# An antibody Fv against a KOW-like domain

The target, a translation elongation factor KOW-like domain-containing protein from Oceanospirillaceae (possibly one domain of it): MKVTSHVQREQGEWILHTVMVEGCDVPFKFKRKGKYQSLKGARVNMTYYSGQEVVAGMNFEVMKVVRIKRG

The starting Fv, with its heavy chain (HC) and light chain (LC): VH: EVKLLESGPGLVQPSQTLSLTCTVSGFSLTDYSVSWVRQPPGKGLEWIAAILPNGPLRYNSALKSRLSINRDTSKSQVFLKMNSLQTEDTAIYFCTRFETNRFIDYWGPGTMVTVSS VL: DIQMTQSPPSLSASLGDKVTITCQASQDVDFYFAWYQQKPGKAPRQLIRYISVLSLGTPSRFSGSGSGRDFSFSISNVASEDIASYYCLQIYSDPTFGAGTKLEIK

Folding the sequences together gives this model.
């Protein structure tokens, strides 16, 4: 999967990572203790499952990432 | 083909109630949210109200006391009422479709509502 | 309510310029942020959603970036068809638009 954007922001003691991939309208999200070097433009292999976030009373689809690595 | 079309009175007087209808085609009201966005002449966009696919209603908090939204899903129509009209309610009123992965993705052409004595 | 502070309110550019418009949200809106274009006399059209995802039919010279509360929208190589008003939108809560930016070509 080719990463088209990678946004990292602090959320308490965690870094919230959000990755968009080429050809997909759904964000891929995960939390880690540290920031990564940006994955934008890299190809990645991900293990993930479909989830939902309730935002303003609506269910948005998100992908919850279990594992992500370059390659 | 997805379409939304607004219809309304054009000219109304202050203190009267605005009634707008949005007629949709190409999708079911039970699958997508429909909302109203208005734009006073020469000014920006203001979201007003929405009805979600499973029926819940949302209103702009500044306008909530004057608004009601409902629908007739069998006729593919969404209705907006706004009470106690004032001249600052003069605007183009747009009907819009919302889809969670695509946000507001379709707009009607809008209908002009002028509030004047 | 979440307030969207958009700037500048207007700007004038030459053909081929790069222009940048910003929006700041009063609270964190996560990824629930988009940019819209409205040409004179028309309904708005979505250009970008999820901060940086180009909507179908959006030219690649348009881009979006940012996170949390601070967002930017850029047009590289401005063309005459880009004469429009541009609005940011958050949908993390009840939707609110920025006040808009009117782009003119000199």
């Amino acid at each position: 999967m080719k990463v088209t954007s990678h946004v990292q922001r602090e959320q308490g003691e965690w870094i919230l990572h959000t990755v968009m991939v080429e050809g997909c309208d759904v964000p891929f999200k995960f939390k880690r203790k540290g920031k990564y070097q940006s994955l934008k433009g890299a190809r990645v292999n991900m293990t993930y499952y479909s989830g939902q976030e309730v935002v303003a009373g609506m269910n948005f689809e998100v992908m919850k990432v279990v594992r992500i690595k370059r390659g | 083909e997805v379409k939304l079309l607004e219809s309304g009175p054009g000219l109304v007087q202050p203190s009267q109630t605005l009634s707008l209808t949005c007629t949709v085609s190409g999708f079911s009201l039970t699958d997508y949210s429909v909302s109203w966005v208005r734009q006073p002449p020469g000014k920006g966009l203001e979201w007003i109200a929405a009805i979600l696919p499973n029926g819940p209603l949302r209103y702009n908090s500044a306008l909530k006391s004057r608004l009601s939204i409902n629908r007739d899903t069998s006729k593919s129509q969404v209705f907006l009422k706004m009470n106690s009209l004032q001249t600052e309610d003069t605007a183009i009123y747009f009907c819009t479709r919302f889809e969670t992965n695509r946000f507001i993705d379709y707009w009607g052409p809008g209908t002009m509502v002028t509030v004047s004595s | 309510d979440i307030q969207m502070t958009q700037s500048p309110p207007s700007l004038s550019a030459s053909l081929g310029d790069k222009v940048t418009i910003t929006c700041q949200a009063s609270q964190d809106v996560d990824f629930y942020f988009a940019w819209y274009q409205q040409k004179p006399g028309k309904a708005p059209r979505q250009l970008i959603r999820y901060i940086s995802v180009l909507s179908l039919g959006t030219p690649s010279r348009f881009s979006g970036s940012g996170s949390g509360r601070d967002f930017s929208f850029s047009i590289s190589n401005v063309a005459s068809e880009d004469i429009a008003s541009y609005y940011c939108l958050q949908i993390y809560s009840d939707p609110t638009f920025g006040a808009g930016t009117k782009l003119e070509i000199k």

The site lay mostly on strands. Both chains gathered around the target's hydrophobic V55, M58 and F60, while the LC also covered V7, T18, M20 and P27 and paired charges with R9, K29 and D25. Binder residues always carry HC or LC here, and unprefixed residues are the target's. Numbering is sequential along each chain, not by an antibody scheme. All structures and outcomes were computed, and none was measured in a laboratory.

## Around F60

LC Y32->G made the binder far less sticky in the prediction. The CDR-L1 tyrosine had hydrogen-bonded to E53 and lain against V55 and F60. With glycine no reliable pose emerged, suggesting that this side chain anchored the interface.

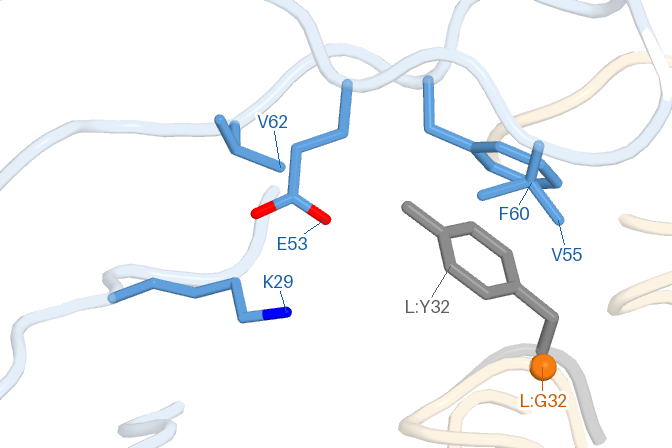
LC Y32->G near E53, V55 and F60, with the old side chain gray, the new residue orange and target residues blue. Each close-up shows one of several predicted models, with close polar atoms joined by dashes; the text counts only contacts that most of the models share.

The mutant combining HC L52->I, HC R58->I and LC I91->H was a weaker predicted binder than the best design so far, still the starting Fv. HC I52 stayed on M58 and LC H91 on F60, but HC I58 traded a hydrogen bond to the A56 backbone for contact with M58. HC T100 also lost its hydrogen bond to the N59 backbone. No single mutation could be blamed.

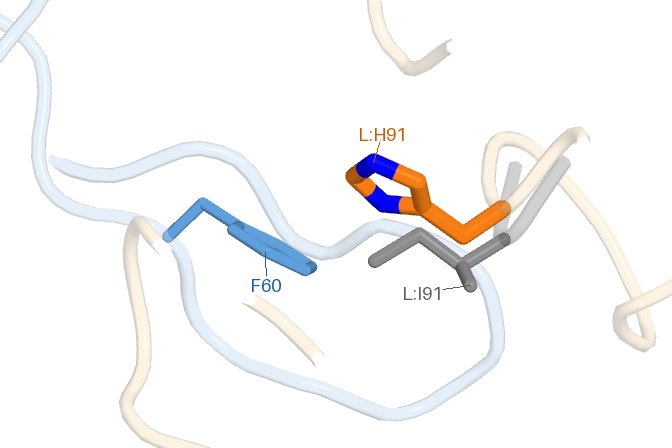
LC I91->H beside F60.

HC N101->G with LC Y32->H and LC R49->H was a large predicted regression. LC H32 still met V55 and F60 but lacked the hydrogen bond to E53, and framework LC H49 lost the salt bridge to D25. HC 101 only grazed the target either way, so the LC losses seemed the likelier cause.

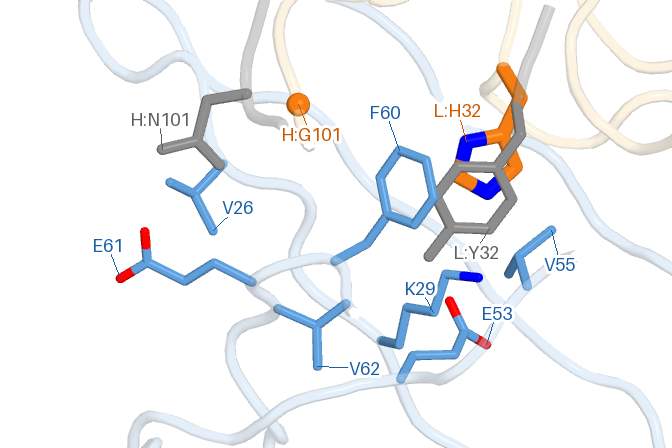
LC Y32->H and HC N101->G near V26, E53, V55, F60 and E61.

## The charged rim and CDR-H3

The LC D28->E mutant was expected to bind about as well as the best design so far. The longer acid kept the salt bridge to R9. HC T100 lost its hold on N59, at no apparent cost.

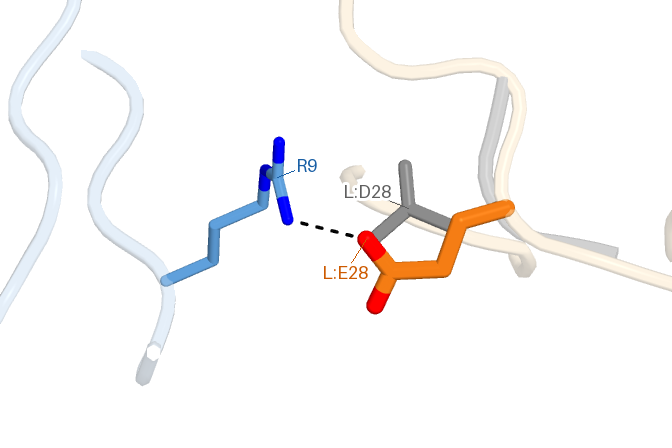
LC D28->E beside R9.

HC T100->Y conferred diminished predicted binding. Threonine had hydrogen-bonded to the N59 backbone and rested on N59 and F60. Tyrosine met M58 and N59 without that bond, and both it and HC F103 lost F60, perhaps because the ring was too bulky.

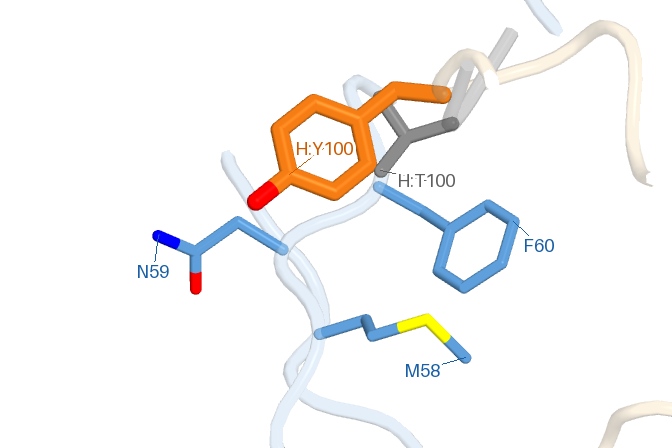
HC T100->Y near M58, N59 and F60.

HC N101->I left the modelled binder less sticky. Asparagine had brushed D25, V26 and E61, whereas isoleucine pressed a nonpolar group against charged D25, plausibly a poor match. HC T100 also let go of N59, though that had been tolerated before.

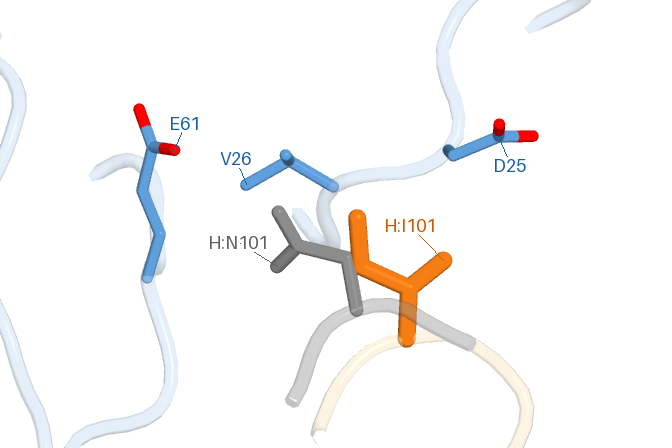
HC N101->I near D25, V26 and E61.

## The M58 patch and its neighbors

The mutant carrying HC F98->Y, LC D30->M and LC Y32->E was a far weaker predicted binder, with no dependable pose. HC F98 had covered M58 and F60, and LC D30 had formed salt bridges with R9 and K29. An acid at LC 32 may also have repelled E53, but the effects could not be separated.

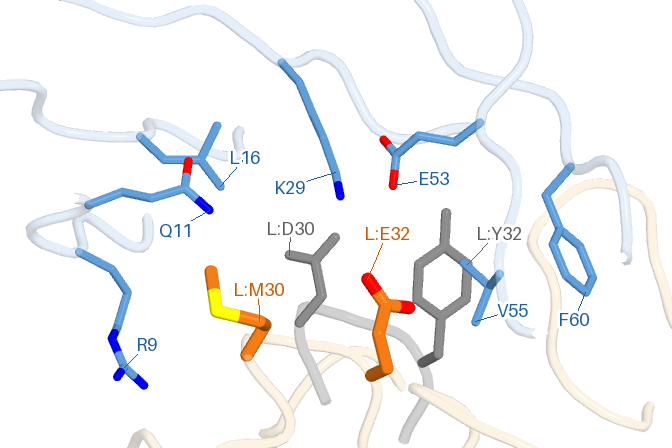
LC D30->M and LC Y32->E near R9, K29, E53, V55 and F60.

HC S33->G, HC L52->Q and LC D28->E together were a computed step backward. HC G33 gave up a faint touch on M58, polar HC Q52 stayed against it, and HC F98 lost F60. LC E28 still paired with R9 and had been neutral alone, which pointed toward the HC mutations.

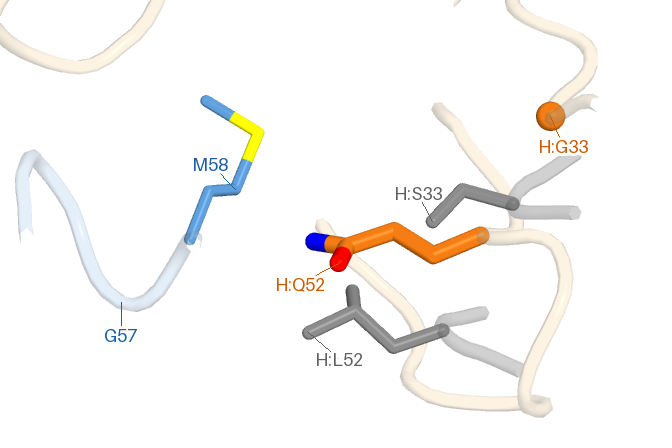
HC L52->Q and HC S33->G near G57 and M58.

The HC F103->L mutant was expected to bind less avidly. Leucine still reached F60, but HC T100 lost N59 and LC Y50 lost P27. An aromatic ring may have supported the surrounding loops better.

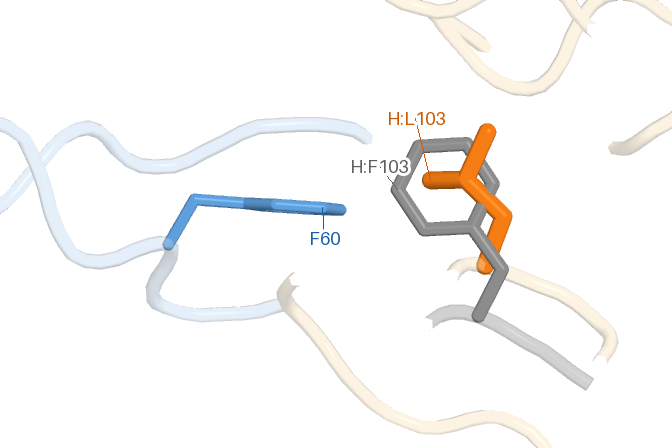
HC F103->L beside F60.

## The light chain along the strands

HC L52->I, LC F31->L and LC I51->M together conferred improved predicted binding, and all were carried forward. HC I52 kept M58, though HC T100 lost its hydrogen bond. LC F31 had spanned V7, T18 and M20, while leucine held only T18. In CDR-L2, LC M51 reached V7, where isoleucine had made no steady contact. This redistribution of hydrophobic packing may have helped, but no mutation was isolated.

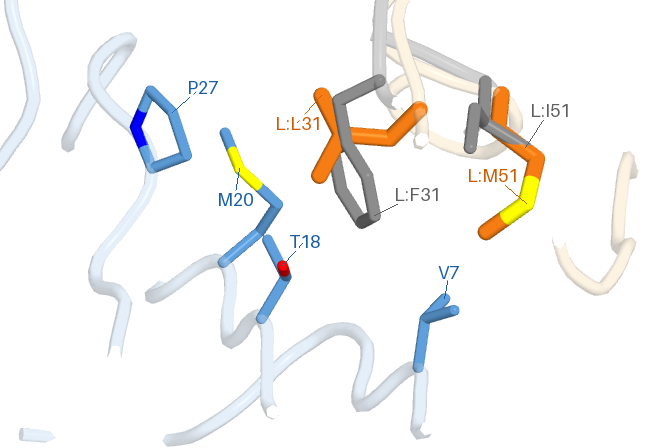
LC F31->L and LC I51->M near V7, T18, M20 and P27.

LC S52->V with LC V53->L made the binder stickier in the prediction, and both were kept. LC V52 replaced a hydrogen bond to S5 with packing, and LC L53 extended from M20 to D25. LC L31 gained P27, and HC T100 recovered its hydrogen bond. More nonpolar surface on CDR-L2 apparently suited this face.

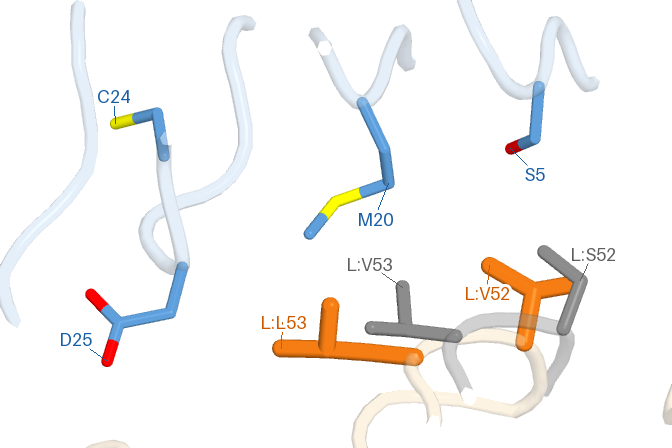
LC S52->V and LC V53->L near S5, M20 and D25.

The LC Y92->F mutant was a stronger predicted binder and became the best design so far. The CDR-L3 tyrosine had only skimmed V55 and A56; without the hydroxyl, the ring settled against R9. LC D28 replaced LC D30 in packing on R9, LC D30 hydrogen-bonded to T18, and LC L31 gained M20. The salt bridges from LC D28 to R9 and LC R49 to D25 disappeared, so closer packing seemed to outweigh them.

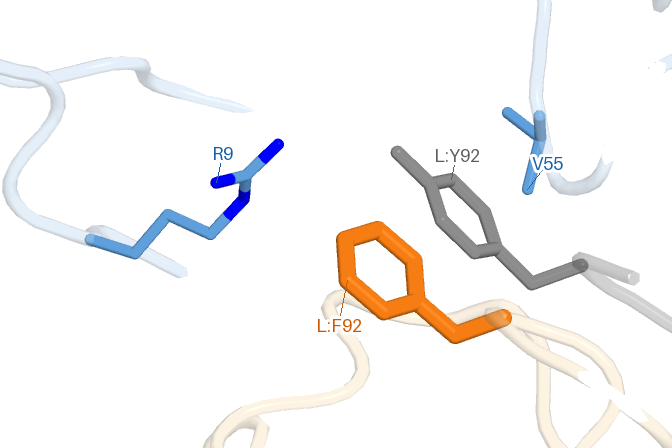
LC Y92->F near R9 and V55.

## The heavy chain at M58

HC I52->H brought no predicted change. Histidine lay against M58 as isoleucine had, and LC D30 regained packing on R9. This CDR-H2 position apparently tolerated a polar ring, but isoleucine was retained.

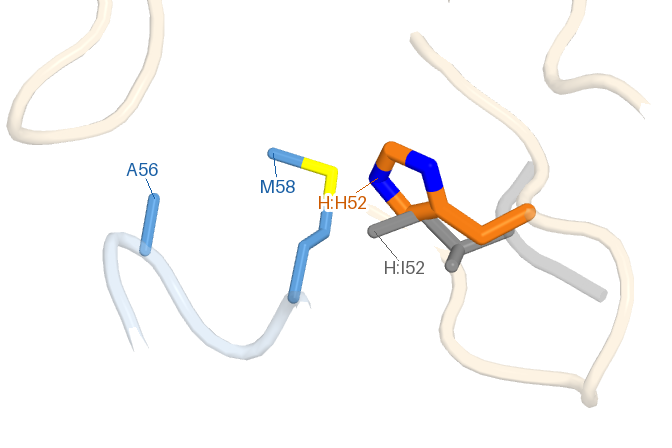
HC I52->H near A56 and M58.

The mutant with HC S33->A, HC I52->S and HC T100->L was expected to bind less avidly than the best design so far. HC A33 had no steady contact, HC S52 scarcely reached M58, and HC L100 lost both M58 and the hydrogen bond to N59. Uncovering M58 plausibly cost more than the restored salt bridge between LC R49 and D25 returned.

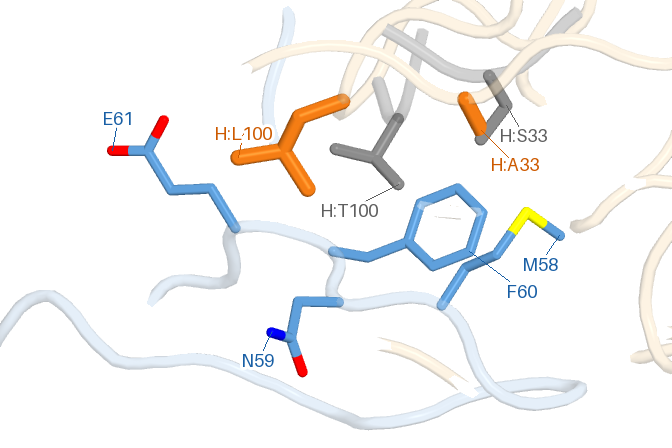
HC T100->L and HC S33->A near M58, N59 and F60.

## CDR-L1 and CDR-L3

LC D28->R, LC L31->N and LC F92->Q conferred no change in predicted binding and were not kept. LC R28 lay against R9 despite their like charges. LC N31 only brushed T18, M20 and P27, LC Q92 loosened from R9, and LC Y32 lost K29. The contacts did not explain why this cost nothing.

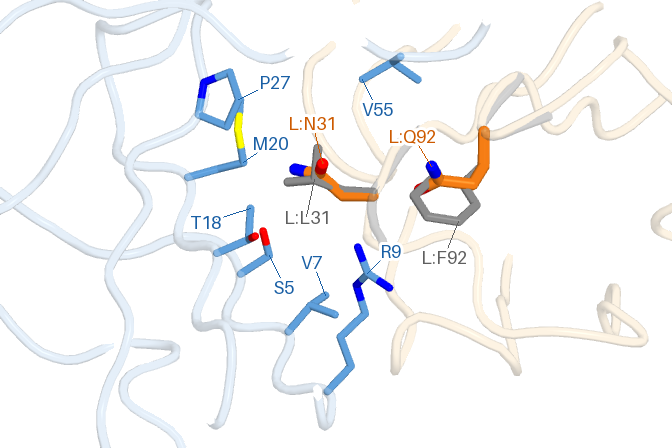
LC L31->N and LC F92->Q near R9, T18, M20, P27 and V55.

HC T100->P, LC Y32->F and LC F92->P left the modelled binder less sticky. HC P100 lost M58 and the hydrogen bond to N59, LC F32 kept V55 and F60 but exchanged K29 for E53, and LC P92 left R9 for V55. The salt bridges of LC D28 and LC R49 returned without rescuing the design. The prolines may also have strained their loops.

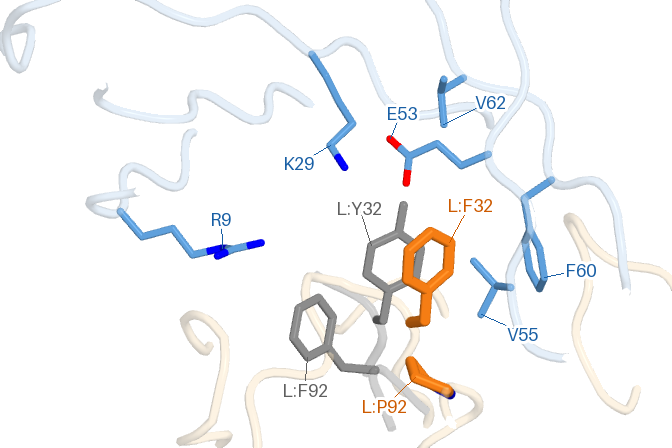
LC Y32->F and LC F92->P near R9, K29, E53, V55 and F60.

The mutant pairing HC I52->H with LC L31->I was an equivalent predicted binder and was not adopted. HC H52 now only grazed M58, while LC I31 kept T18 and P27 and swapped M20 for V7, apparently an even exchange.

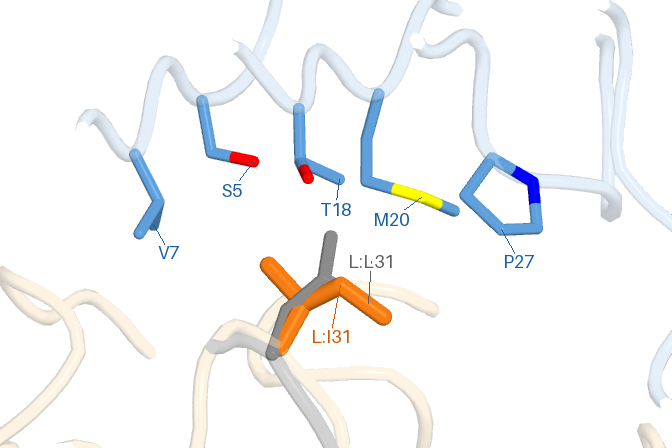
LC L31->I near V7, T18, M20 and P27.

LC I91->P was a large computed regression. Isoleucine had rested on F60, but proline made no steady contact and the pose shifted. HC I52, HC F98 and HC T100 all lost M58, and HC E99 approached the like-charged D25. New contacts from HC R102 to F60 and LC D28 to R9 did not compensate. Proline probably removed a support for F60 and may have distorted CDR-L3.

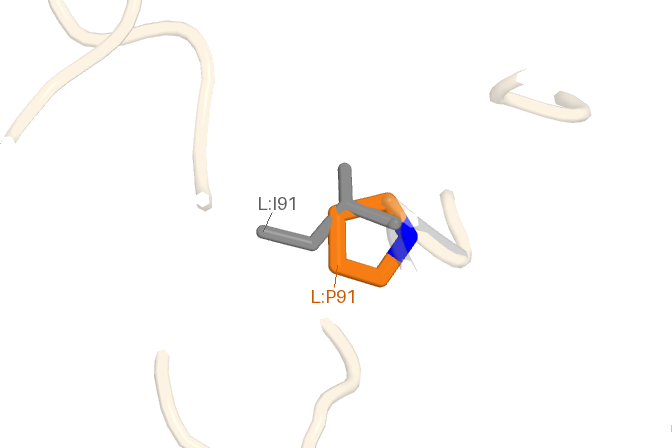
LC I91->P, with the old binder laid onto the new pose and no target residue close enough to draw.

## What the target wanted

The best design overall carried HC L52->I and LC F31->L, I51->M, S52->V, V53->L and Y92->F. It had a confidently modelled interface and was predicted to bind far better than the start.

Its sequence: VH: EVKLLESGPGLVQPSQTLSLTCTVSGFSLTDYSVSWVRQPPGKGLEWIAAIIPNGPLRYNSALKSRLSINRDTSKSQVFLKMNSLQTEDTAIYFCTRFETNRFIDYWGPGTMVTVSS VL: DIQMTQSPPSLSASLGDKVTITCQASQDVDLYFAWYQQKPGKAPRQLIRYMVLLSLGTPSRFSGSGSGRDFSFSISNVASEDIASYYCLQIFSDPTFGAGTKLEIK

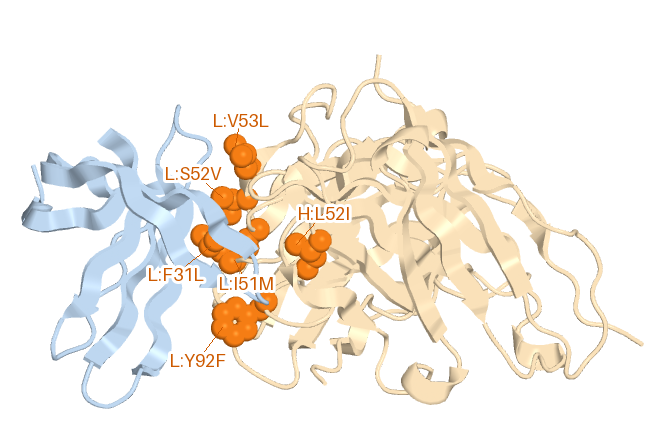
The final complex, with the target pale blue, the binder pale orange and side chains differing from the start as orange spheres.

The predictions favored a hydrophobic enclosure of M58 and F60: tyrosine at LC 32, isoleucine at LC 91, phenylalanine at HC 103, and compact threonine at HC 100, able to hydrogen-bond to the N59 backbone. HC F98 completed the enclosure, though it was never changed alone. HC 52 accepted isoleucine or histidine, and polar HC N101 ended up hydrogen-bonded to the E61 backbone.

Along the strands, the predictions favored nonpolar side chains at LC 51 to 53, facing S5, V7 and M20, and phenylalanine over tyrosine at LC 92. LC 31 and LC 28 were permissive. LC D30 kept its salt bridges to R9 and K29, and HC R58 its hydrogen bond to A56, whereas the salt bridge to D25 appeared dispensable.

The predictions argued against replacing LC Y32, especially with glycine, and against proline at LC 91, a bulky ring at HC 100, isoleucine at HC 101, leucine at HC 103, and combinations that uncovered M58.